The target is a Runella protein annotated as polyketide cyclase / dehydrase and lipid transport.

Target sequence: MATKNLLLNHSFTCDLARVYDFILDFRKFGEFHPYMVNVHELKKTATNGIEYQVNEEVLLLGFLKMRPEYNVEVLEIEKDKHVRYVSNVKGGIVLVIDFNFVYDKNTNQVELAEHIVVKGNRWLIAYFITLLKKAHLQLFDNLAGSL

Starting minibinder sequence: NEDEATPEEDAQYVEFARELVRLRLARGGRVSLARVERRLRAALGPPAAAPFIEAWREVVAELQQ

Predicted complex (target, then binder):
């Protein structure tokens, strides 16, 4: 069992709520995600999060079309400061993403830090994290363009 | 990092590679082995690509009988 970490940073000139609500409402996150084709809210969890079912369509390795289905739990760890996503992906991959927000009201700047932790088979997660990075960079570029 | 793959984890990766190759080949169409090898090495790096390349050759051979 191996662990890989990825740190991404994003900056936006807007009110905090626009970015925060986008991250907290996973349906909105899914609309901007390049591979997610459906996101359905399922239920509140025992940890007071919200669980979603995700369907993706992705071209692995440039030639393997796959349609994975998995669940994501979205946890509001600290209002306006910290949201966590937790997923268990087939193949024994565990994904945890921590989003941390810093807002400077004087400049109307939102700084969003993503700390991505992936655990699983070292060969599988090495490729998985490259797909995740590409998808999230595209997603946040799309978000910035829509603001 | 001090994490190391076990023999079971390496076998899991080989089986994953074989299953993905079978799924791709079941769709049909022709794919040049040289192009597949280049894409696998670019996407995964040479050590992680090797089991996929071997799985590709093996599955193709199985389907040609």
């Amino acid at each position: 069992m191996a662990t890989k970490n990825l740190l991404l940073n994003h900056s936006f000139t807007c009110d905090l709520a626009r970015v925060y609500d986008f991250i907290l409402d996973f349906r909105k996150f899914g609309e901007f995600h390049p591979y997610m084709v459906n996101v359905h809210e399922l239920k509140k969890t025992a940890t007071n999060g919200i669980e979603y079912q995700v369907n993706e369509e992705v071209l692995l390795l440039g030639f393997l079309k796959m349609r994975p289905e998995y669940n994501v739990e979205v946890l509001e760890i600290e209002k306006d400061k910290h949201v966590r996503y937790v997923s268990n992906v087939k193949g024994g991959i565990v994904l945890v993403i921590d989003f941390n927000f810093v807002y400077d009201k004087n400049t109307n700047q939102v700084e969003l830090a993503e700390h991505i932790v992936v655990k699983g088979n070292r060969w599988l997660i090495a490729y998985f994290i490259t797909l995740l990075k590409k998808a999230h960079l595209q997603l946040f570029d799309n978000l910035a363009g829509s603001l | 990092n001090e994490d190391e793959a076990t023999p079971e984890e390496d076998a899991q990766y080989v089986e994953f590679a074989r299953e993905l190759v079978r799924l791709r080949l079941a769709r049909g169409g022709r794919v040049s082995l040289a192009r597949v090898e280049r894409r696998l090495r670019a996407a995964l790096g040479p050590p992680a690509a090797a089991p996929f390349i071997e799985a590709w050759r093996e599955v193709v051979a199985e389907l040609q009988q």

All structures, and the effects of all substitutions, are inferred from computer predictions rather than measured.

## Mutant 1

Q: Would you expect E9N+R24M to help this binder engage the target?

A: No, it is predicted to hinder engagement. In the starting design, two binder residues on helix 1 make contacts at stake here: E9 hydrogen-bonds to the backbone of target M1, and R24 lies against target F63 and L64. The mutant cannot be placed reliably, so neither substitution can be singled out. The start remains the running best.

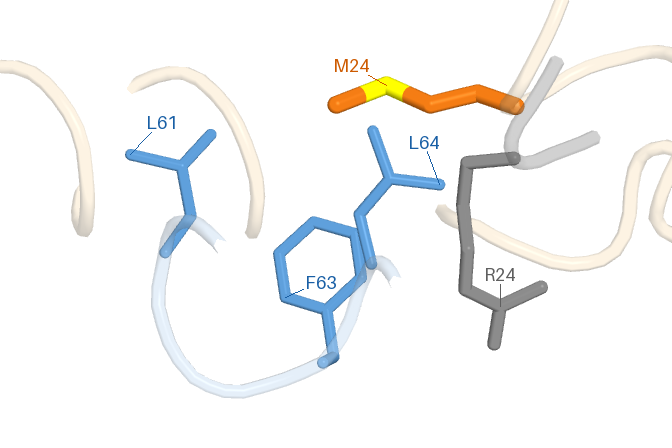
R24M beside target L61, F63 and L64, with the old side chain gray, the new one orange and target residues blue. Here and below, any dashes link polar atoms that lie close in one sampled model; the text counts only contacts that most of the models share.

## Mutant 2

Q: What's the predicted binding verdict on Y13F+A43P?

A: Unfavorable: weaker binding is expected. Binder Y13 on helix 1 rests against target W123 and L124, while binder A43 on helix 2 meets target Y127. The mutant's position is uncertain. Phenylalanine removes a hydroxyl and proline tends to disrupt helices, so either could be costly.

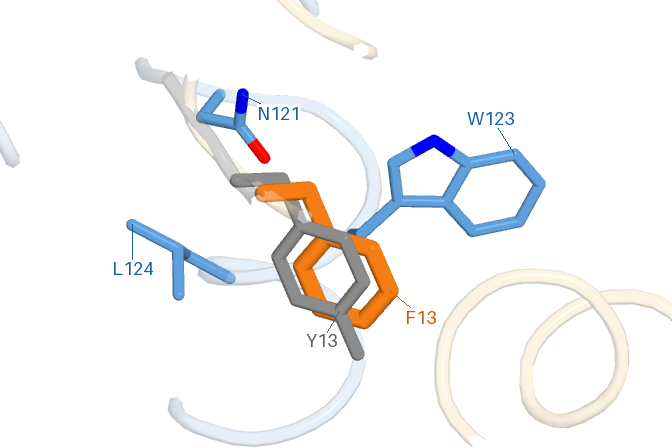
Y13F with target N121, W123 and L124.

## Mutant 3

Q: Is the computed effect of R24L+A43I on affinity positive, negative, or null?

A: Negative. These binder positions face target F63 and L64, and target Y127, respectively, so hydrophobic replacements look reasonable. Yet no dependable complex emerges. Matching a nonpolar surface may take a particular shape as well as nonpolar character.

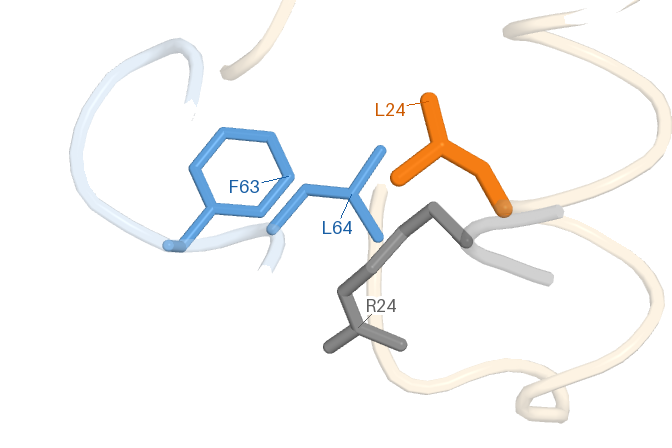
R24L with target F63 and L64.

## Mutant 4

Q: Would you expect Y13I+F16A to help the binder engage?

A: No, the prediction is poorer engagement. Binder Y13 and F16, a turn apart on helix 1, both touch target L124, and Y13 also reaches target W123. Removing both rings probably hollows out this patch, though the new contacts are unresolved.

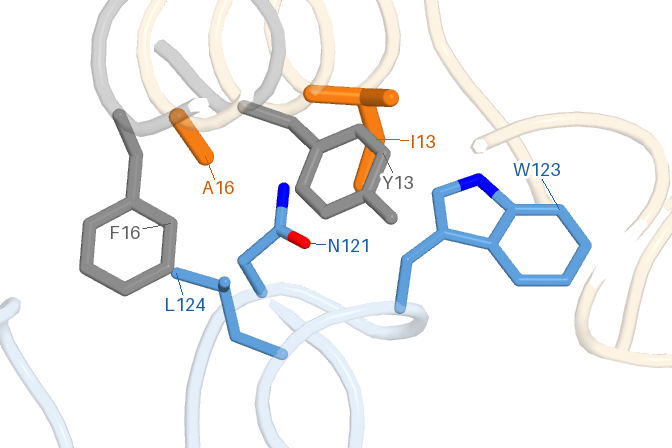
Y13I+F16A with target N121, W123 and L124.

## Mutant 5

Q: What's the binding verdict on Q12H+R24E?

A: Unfavorable: predicted binding weakens. Binder Q12 on helix 1 hydrogen-bonds to the backbone of target G91, a bond histidine may not reproduce. Glutamate at binder position 24 offers target F63 and L64 a shorter nonpolar stem than arginine. Both explanations are tentative, since the mutant has no well-defined placement.

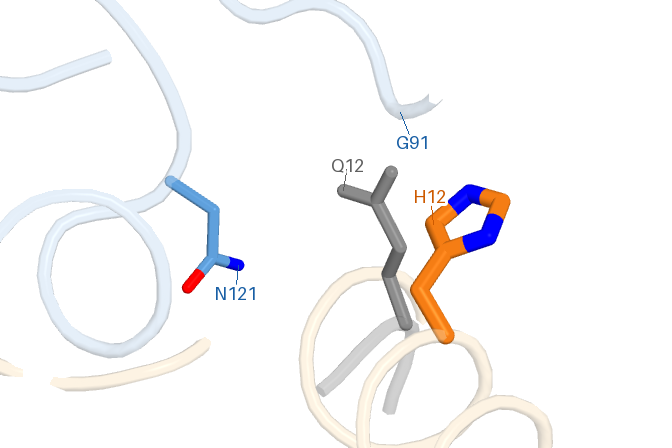
Q12H, overlaid on the earlier design's pose, with target G91 and N121.

## Mutant 6

Q: Is the predicted effect of R27W+R39Q on affinity positive, negative, or null?

A: Negative, so the start is still the running best. Binder R27 on helix 1 and R39 on helix 2 hydrogen-bond to the backbones of target F63 and G62, respectively. The replacements lack arginine's flexible reach, but the modelled complex is too uncertain to show whether that matters.

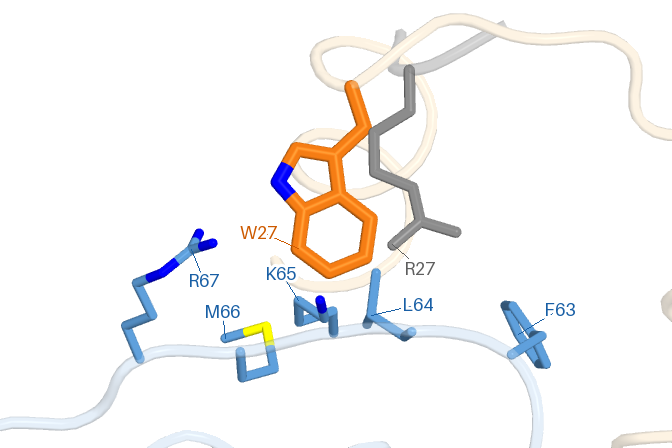
R27W with target F63, L64, K65, M66 and R67.

## Mutant 7

Q: Would you expect D10R+A55V to help this binder engage the target?

A: Yes, it is predicted to help greatly. Binder D10 on helix 1 only grazes target N121 and W123, and binder A55 on helix 3 makes no consistent contact. Both replacements press against target W123, whose broad ring plausibly suits arginine's long side chain and valine's extra nonpolar bulk. Their separate contributions are unknown.

The binder also shifts. Its E9 gains a hydrogen bond to the backbone of target R122 and its Q12 gains one to target N121, while its R27 and R39 lose their bonds to the target backbone. D10R+A55V is carried forward as the running best.

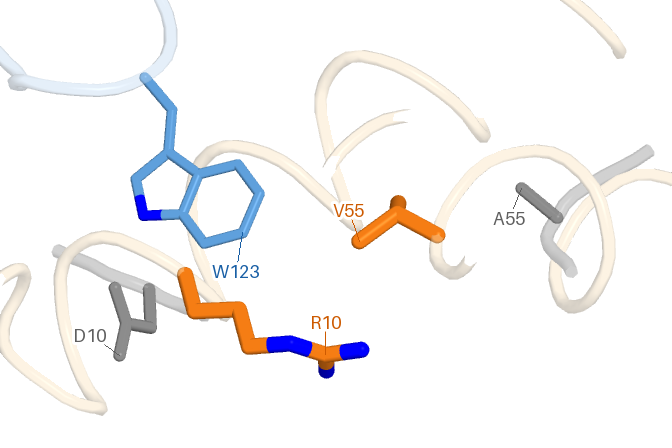
D10R+A55V with target W123.

## Mutant 8

Q: What's the binding verdict on E2W+E9L?

A: Strongly unfavorable: much weaker binding is predicted. Binder E2, in the opening loop, merely brushes target A2, but binder E9 hydrogen-bonds to the backbones of target M1 and R122. Leucine's side chain cannot do that, making E9L a likely culprit. With no trustworthy structure for the mutant, however, the bulky tryptophan cannot be cleared.

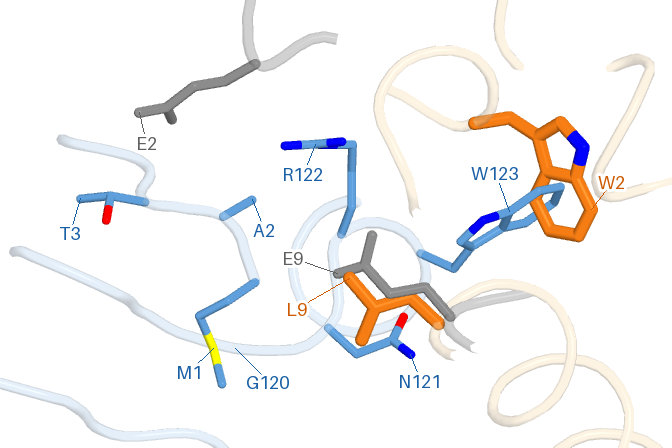
E2W+E9L, overlaid on the earlier design's pose, with target M1 to T3 and G120 to W123.

## Mutant 9

Q: Is the modelled effect of L20R+F52R on affinity positive, negative, or null?

A: Positive. On binder helix 1, R20 keeps leucine's contacts with target L60 and M66, gives up target L64, and adds a hydrogen bond to the backbone of target K65. On helix 3, binder R52 lies against target W123 as phenylalanine does, and also bonds to its backbone.

Each arginine seems to do two jobs, packing with its stem and hydrogen-bonding with its tip. Together they apparently outweigh losses elsewhere, such as binder R35's bond to target G62. Both join D10R+A55V in the running best.

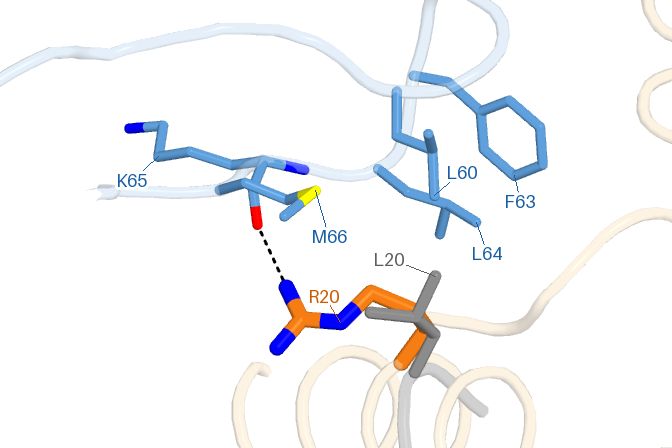
L20R with target L60, F63, L64, K65 and M66.

## Mutant 10

Q: Would you expect P51A+R52F to help engagement?

A: No, it is expected to hinder it. Both positions on binder helix 3 still touch target W123, and F52 adds target A126. However, the bond from binder position 52 to the W123 backbone disappears, as does the salt bridge between binder E9 and target R122. The added packing seems not to repay these polar losses, though P51A may share the blame.

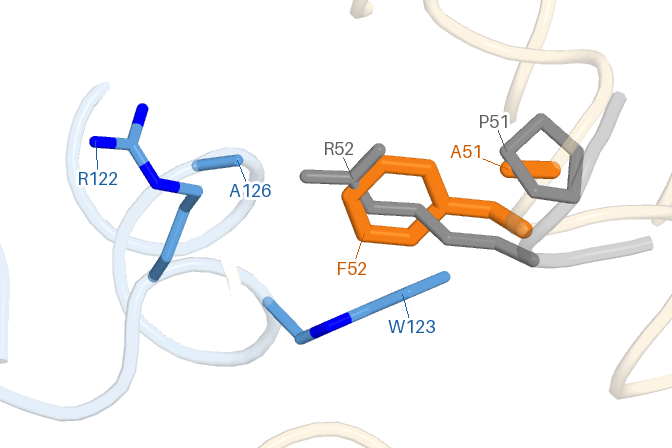
P51A+R52F with target R122, W123 and A126.

## Mutant 11

Q: What's the binding verdict on V31M+R39L?

A: Very unfavorable: computed binding is far weaker. In the loop after binder helix 1, M31 keeps valine's contact with target F63 and adds target L64. Binder L39 retains target L61 and adds target F63. Meanwhile, binder R20, R24 and V36 lose their packing against target L60, L64 and L61, respectively. The replacements may displace neighbors that already fit well.

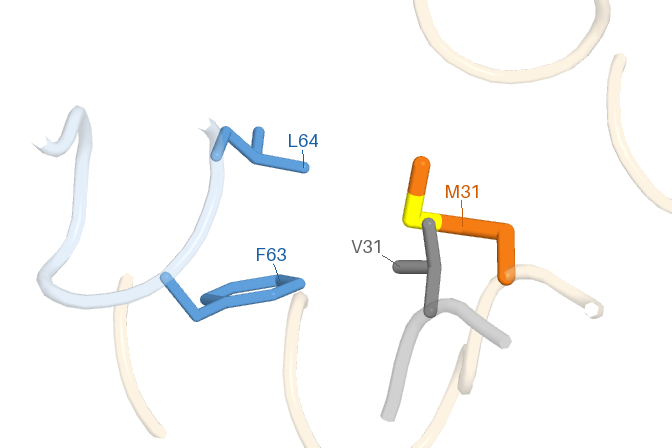
V31M with target F63 and L64.

## Mutant 12

Q: Is the predicted effect of R39Y+L44N on affinity positive, negative, or null?

A: Strongly negative. Binder Y39 keeps target L61 and reaches target G62. Further along helix 2, binder N44 scarcely meets target A126, where leucine sits snugly, and binder R52 loses its bond to the target W123 backbone. A small polar residue may serve this nonpolar spot poorly, although the tyrosine could also be responsible.

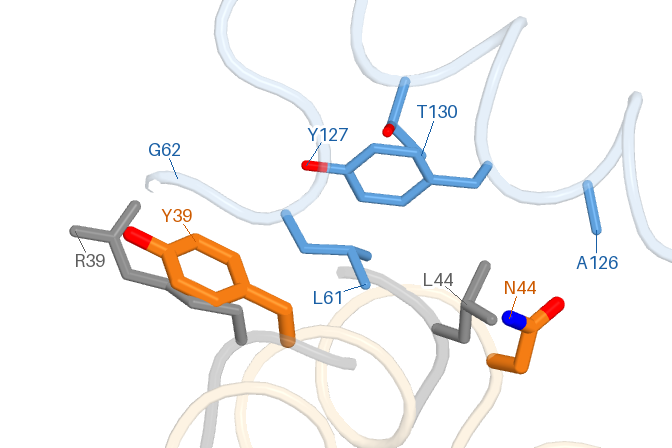
R39Y+L44N with target L61, G62, A126, Y127 and T130.

## Mutant 13

Q: Would you expect E9D+R52F to help the binder engage?

A: No, modelled engagement declines. Binder D9 still contacts target N121 but lacks glutamate's bonds to the backbones of target M1 and R122, and its salt bridge with R122. Aspartate keeps the charge but, one carbon shorter, apparently cannot reach. Binder F52 again forfeits the bond to target W123, so the cost cannot be assigned to E9D alone.

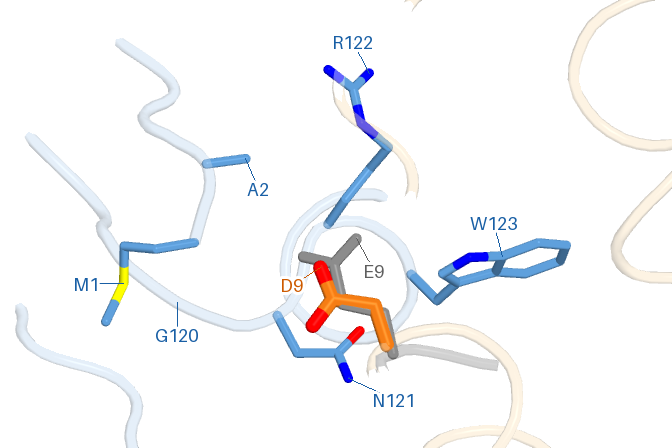
E9D with target M1, A2 and G120 to W123.

## Mutant 14

Q: What's the binding verdict on R39I+R52K?

A: Sharply unfavorable: predicted binding is much weaker. Binder I39 keeps target L61 and gains target Y127. Binder K52 stays against target W123 but loses the hydrogen bond, and binder R24's bond to the target F63 backbone also goes. Positive charge alone may be insufficient at position 52, though the simultaneous loss of binder R39 clouds that inference.

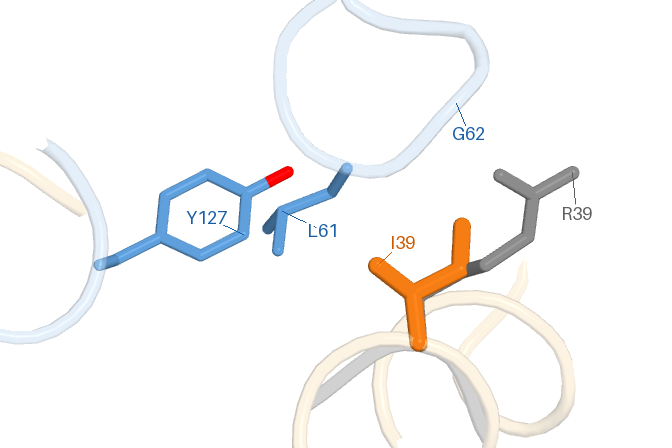
R39I with target L61, G62 and Y127.

## Mutant 15

Q: Is the computed effect of R35K+R52N on affinity positive, negative, or null?

A: Negative, by a wide margin. On binder helix 2, K35 preserves arginine's contact with target F63. Binder N52 still bonds to the target W123 backbone but no longer packs against that residue, and binder E2, D3 and E9 lose hydrogen bonds. Alongside the phenylalanine and lysine mutants, this suggests that position 52 needs packing and hydrogen bonding together.

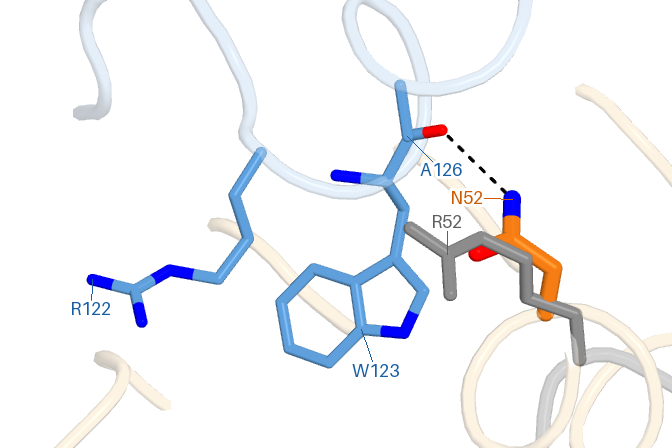
R52N with target R122, W123 and A126.

## Mutant 16

Q: Would you expect Y13K+R30M to help this binder engage the target?

A: No, it is predicted to hinder engagement severely. Binder loop residue R30 hardly reaches target F63, whereas binder Y13 covers target W123 and L124. Trading that ring for a charged, flexible chain seems the likelier problem, but the mutant settles into no reliable arrangement that could confirm it.

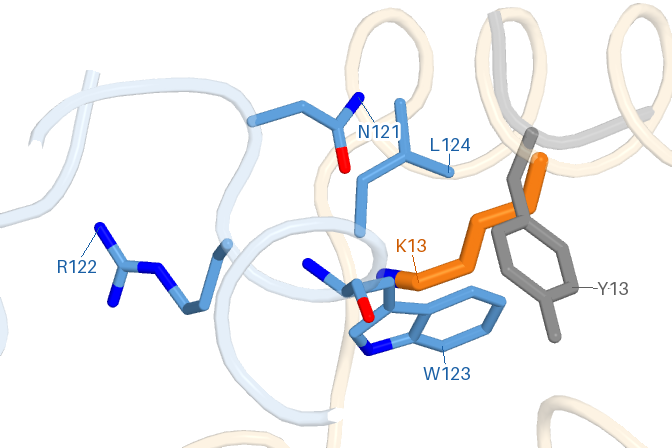
Y13K, overlaid on the earlier design's pose, with target N121, R122, W123 and L124.

## Mutant 17

Q: What's the binding verdict on D3F+L40Y?

A: Unfavorable: weaker binding is expected. On binder helix 2, Y40 keeps leucine's contact with target L61 and adds target Y127. In the binder's opening loop, the backbone of D3 hydrogen-bonds to target W123, which F3 only skims. Binder E2 also loses its backbone bond to target R122, so a disturbed loop may offset the extra packing.

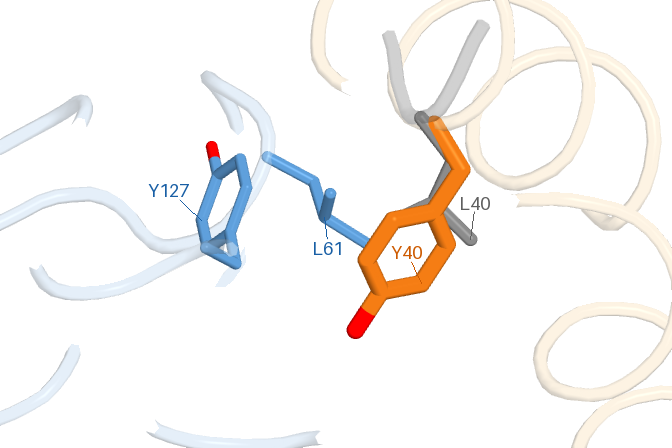
L40Y with target L61 and Y127.

## Mutant 18

Q: Is the predicted effect of D3L+L44F on affinity positive, negative, or null?

A: Negative, leaving the running best unchanged. Binder F44 retains target A126 and adds target Y127, but the backbone bonds from binder positions 2 and 3 vanish again. Binder R24 and V31 also stop packing against target L64 and F63, respectively. A hydrophobic residue at position 3 may unsettle the loop, or the added bulk at 44 may nudge helix 2.

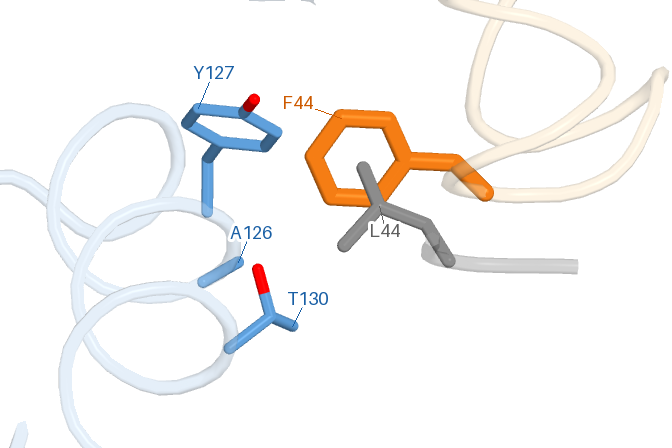
L44F with target A126, Y127 and T130.

## What the predictions favor

The best design overall is mutant 9, which carries D10R+L20R+F52R+A55V. It ranks far above the start, and its interface is predicted with confidence.

Final sequence: NEDEATPEERAQYVEFARERVRLRLARGGRVSLARVERRLRAALGPPAAAPRIEVWREVVAELQQ

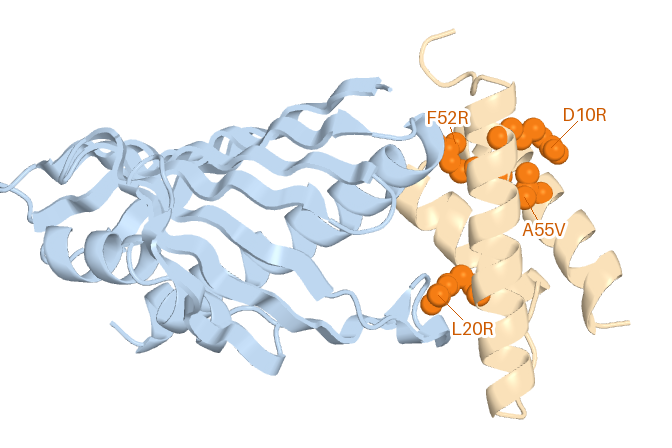
The final complex, with the target pale blue, the binder pale orange and the side chains that differ from the start as orange spheres.

The predictions favor surrounding target W123 with binder R10, Y13, P51 and R52, with valine at 55 as R10's companion substitution. They also favor covering the target's hydrophobic stretch from L60 to M66, using binder F16, V31, V36 and L40 along with arginines at 20, 24, 35 and 39. Arginine appears especially useful at binder positions 20 and 52, where it both packs and hydrogen-bonds to the target backbone. Binder position 9 appears to need glutamate's length and charge to reach target M1 and R122.

The changes to avoid are removing the rings at binder positions 13 and 16, replacing E9, R24, R39 or R52, making position 3 hydrophobic, and adding bulk to helix 2 merely to gain contacts. Because every substitution is tested with a partner, these preferences remain inferences, firmest where several mutants agree.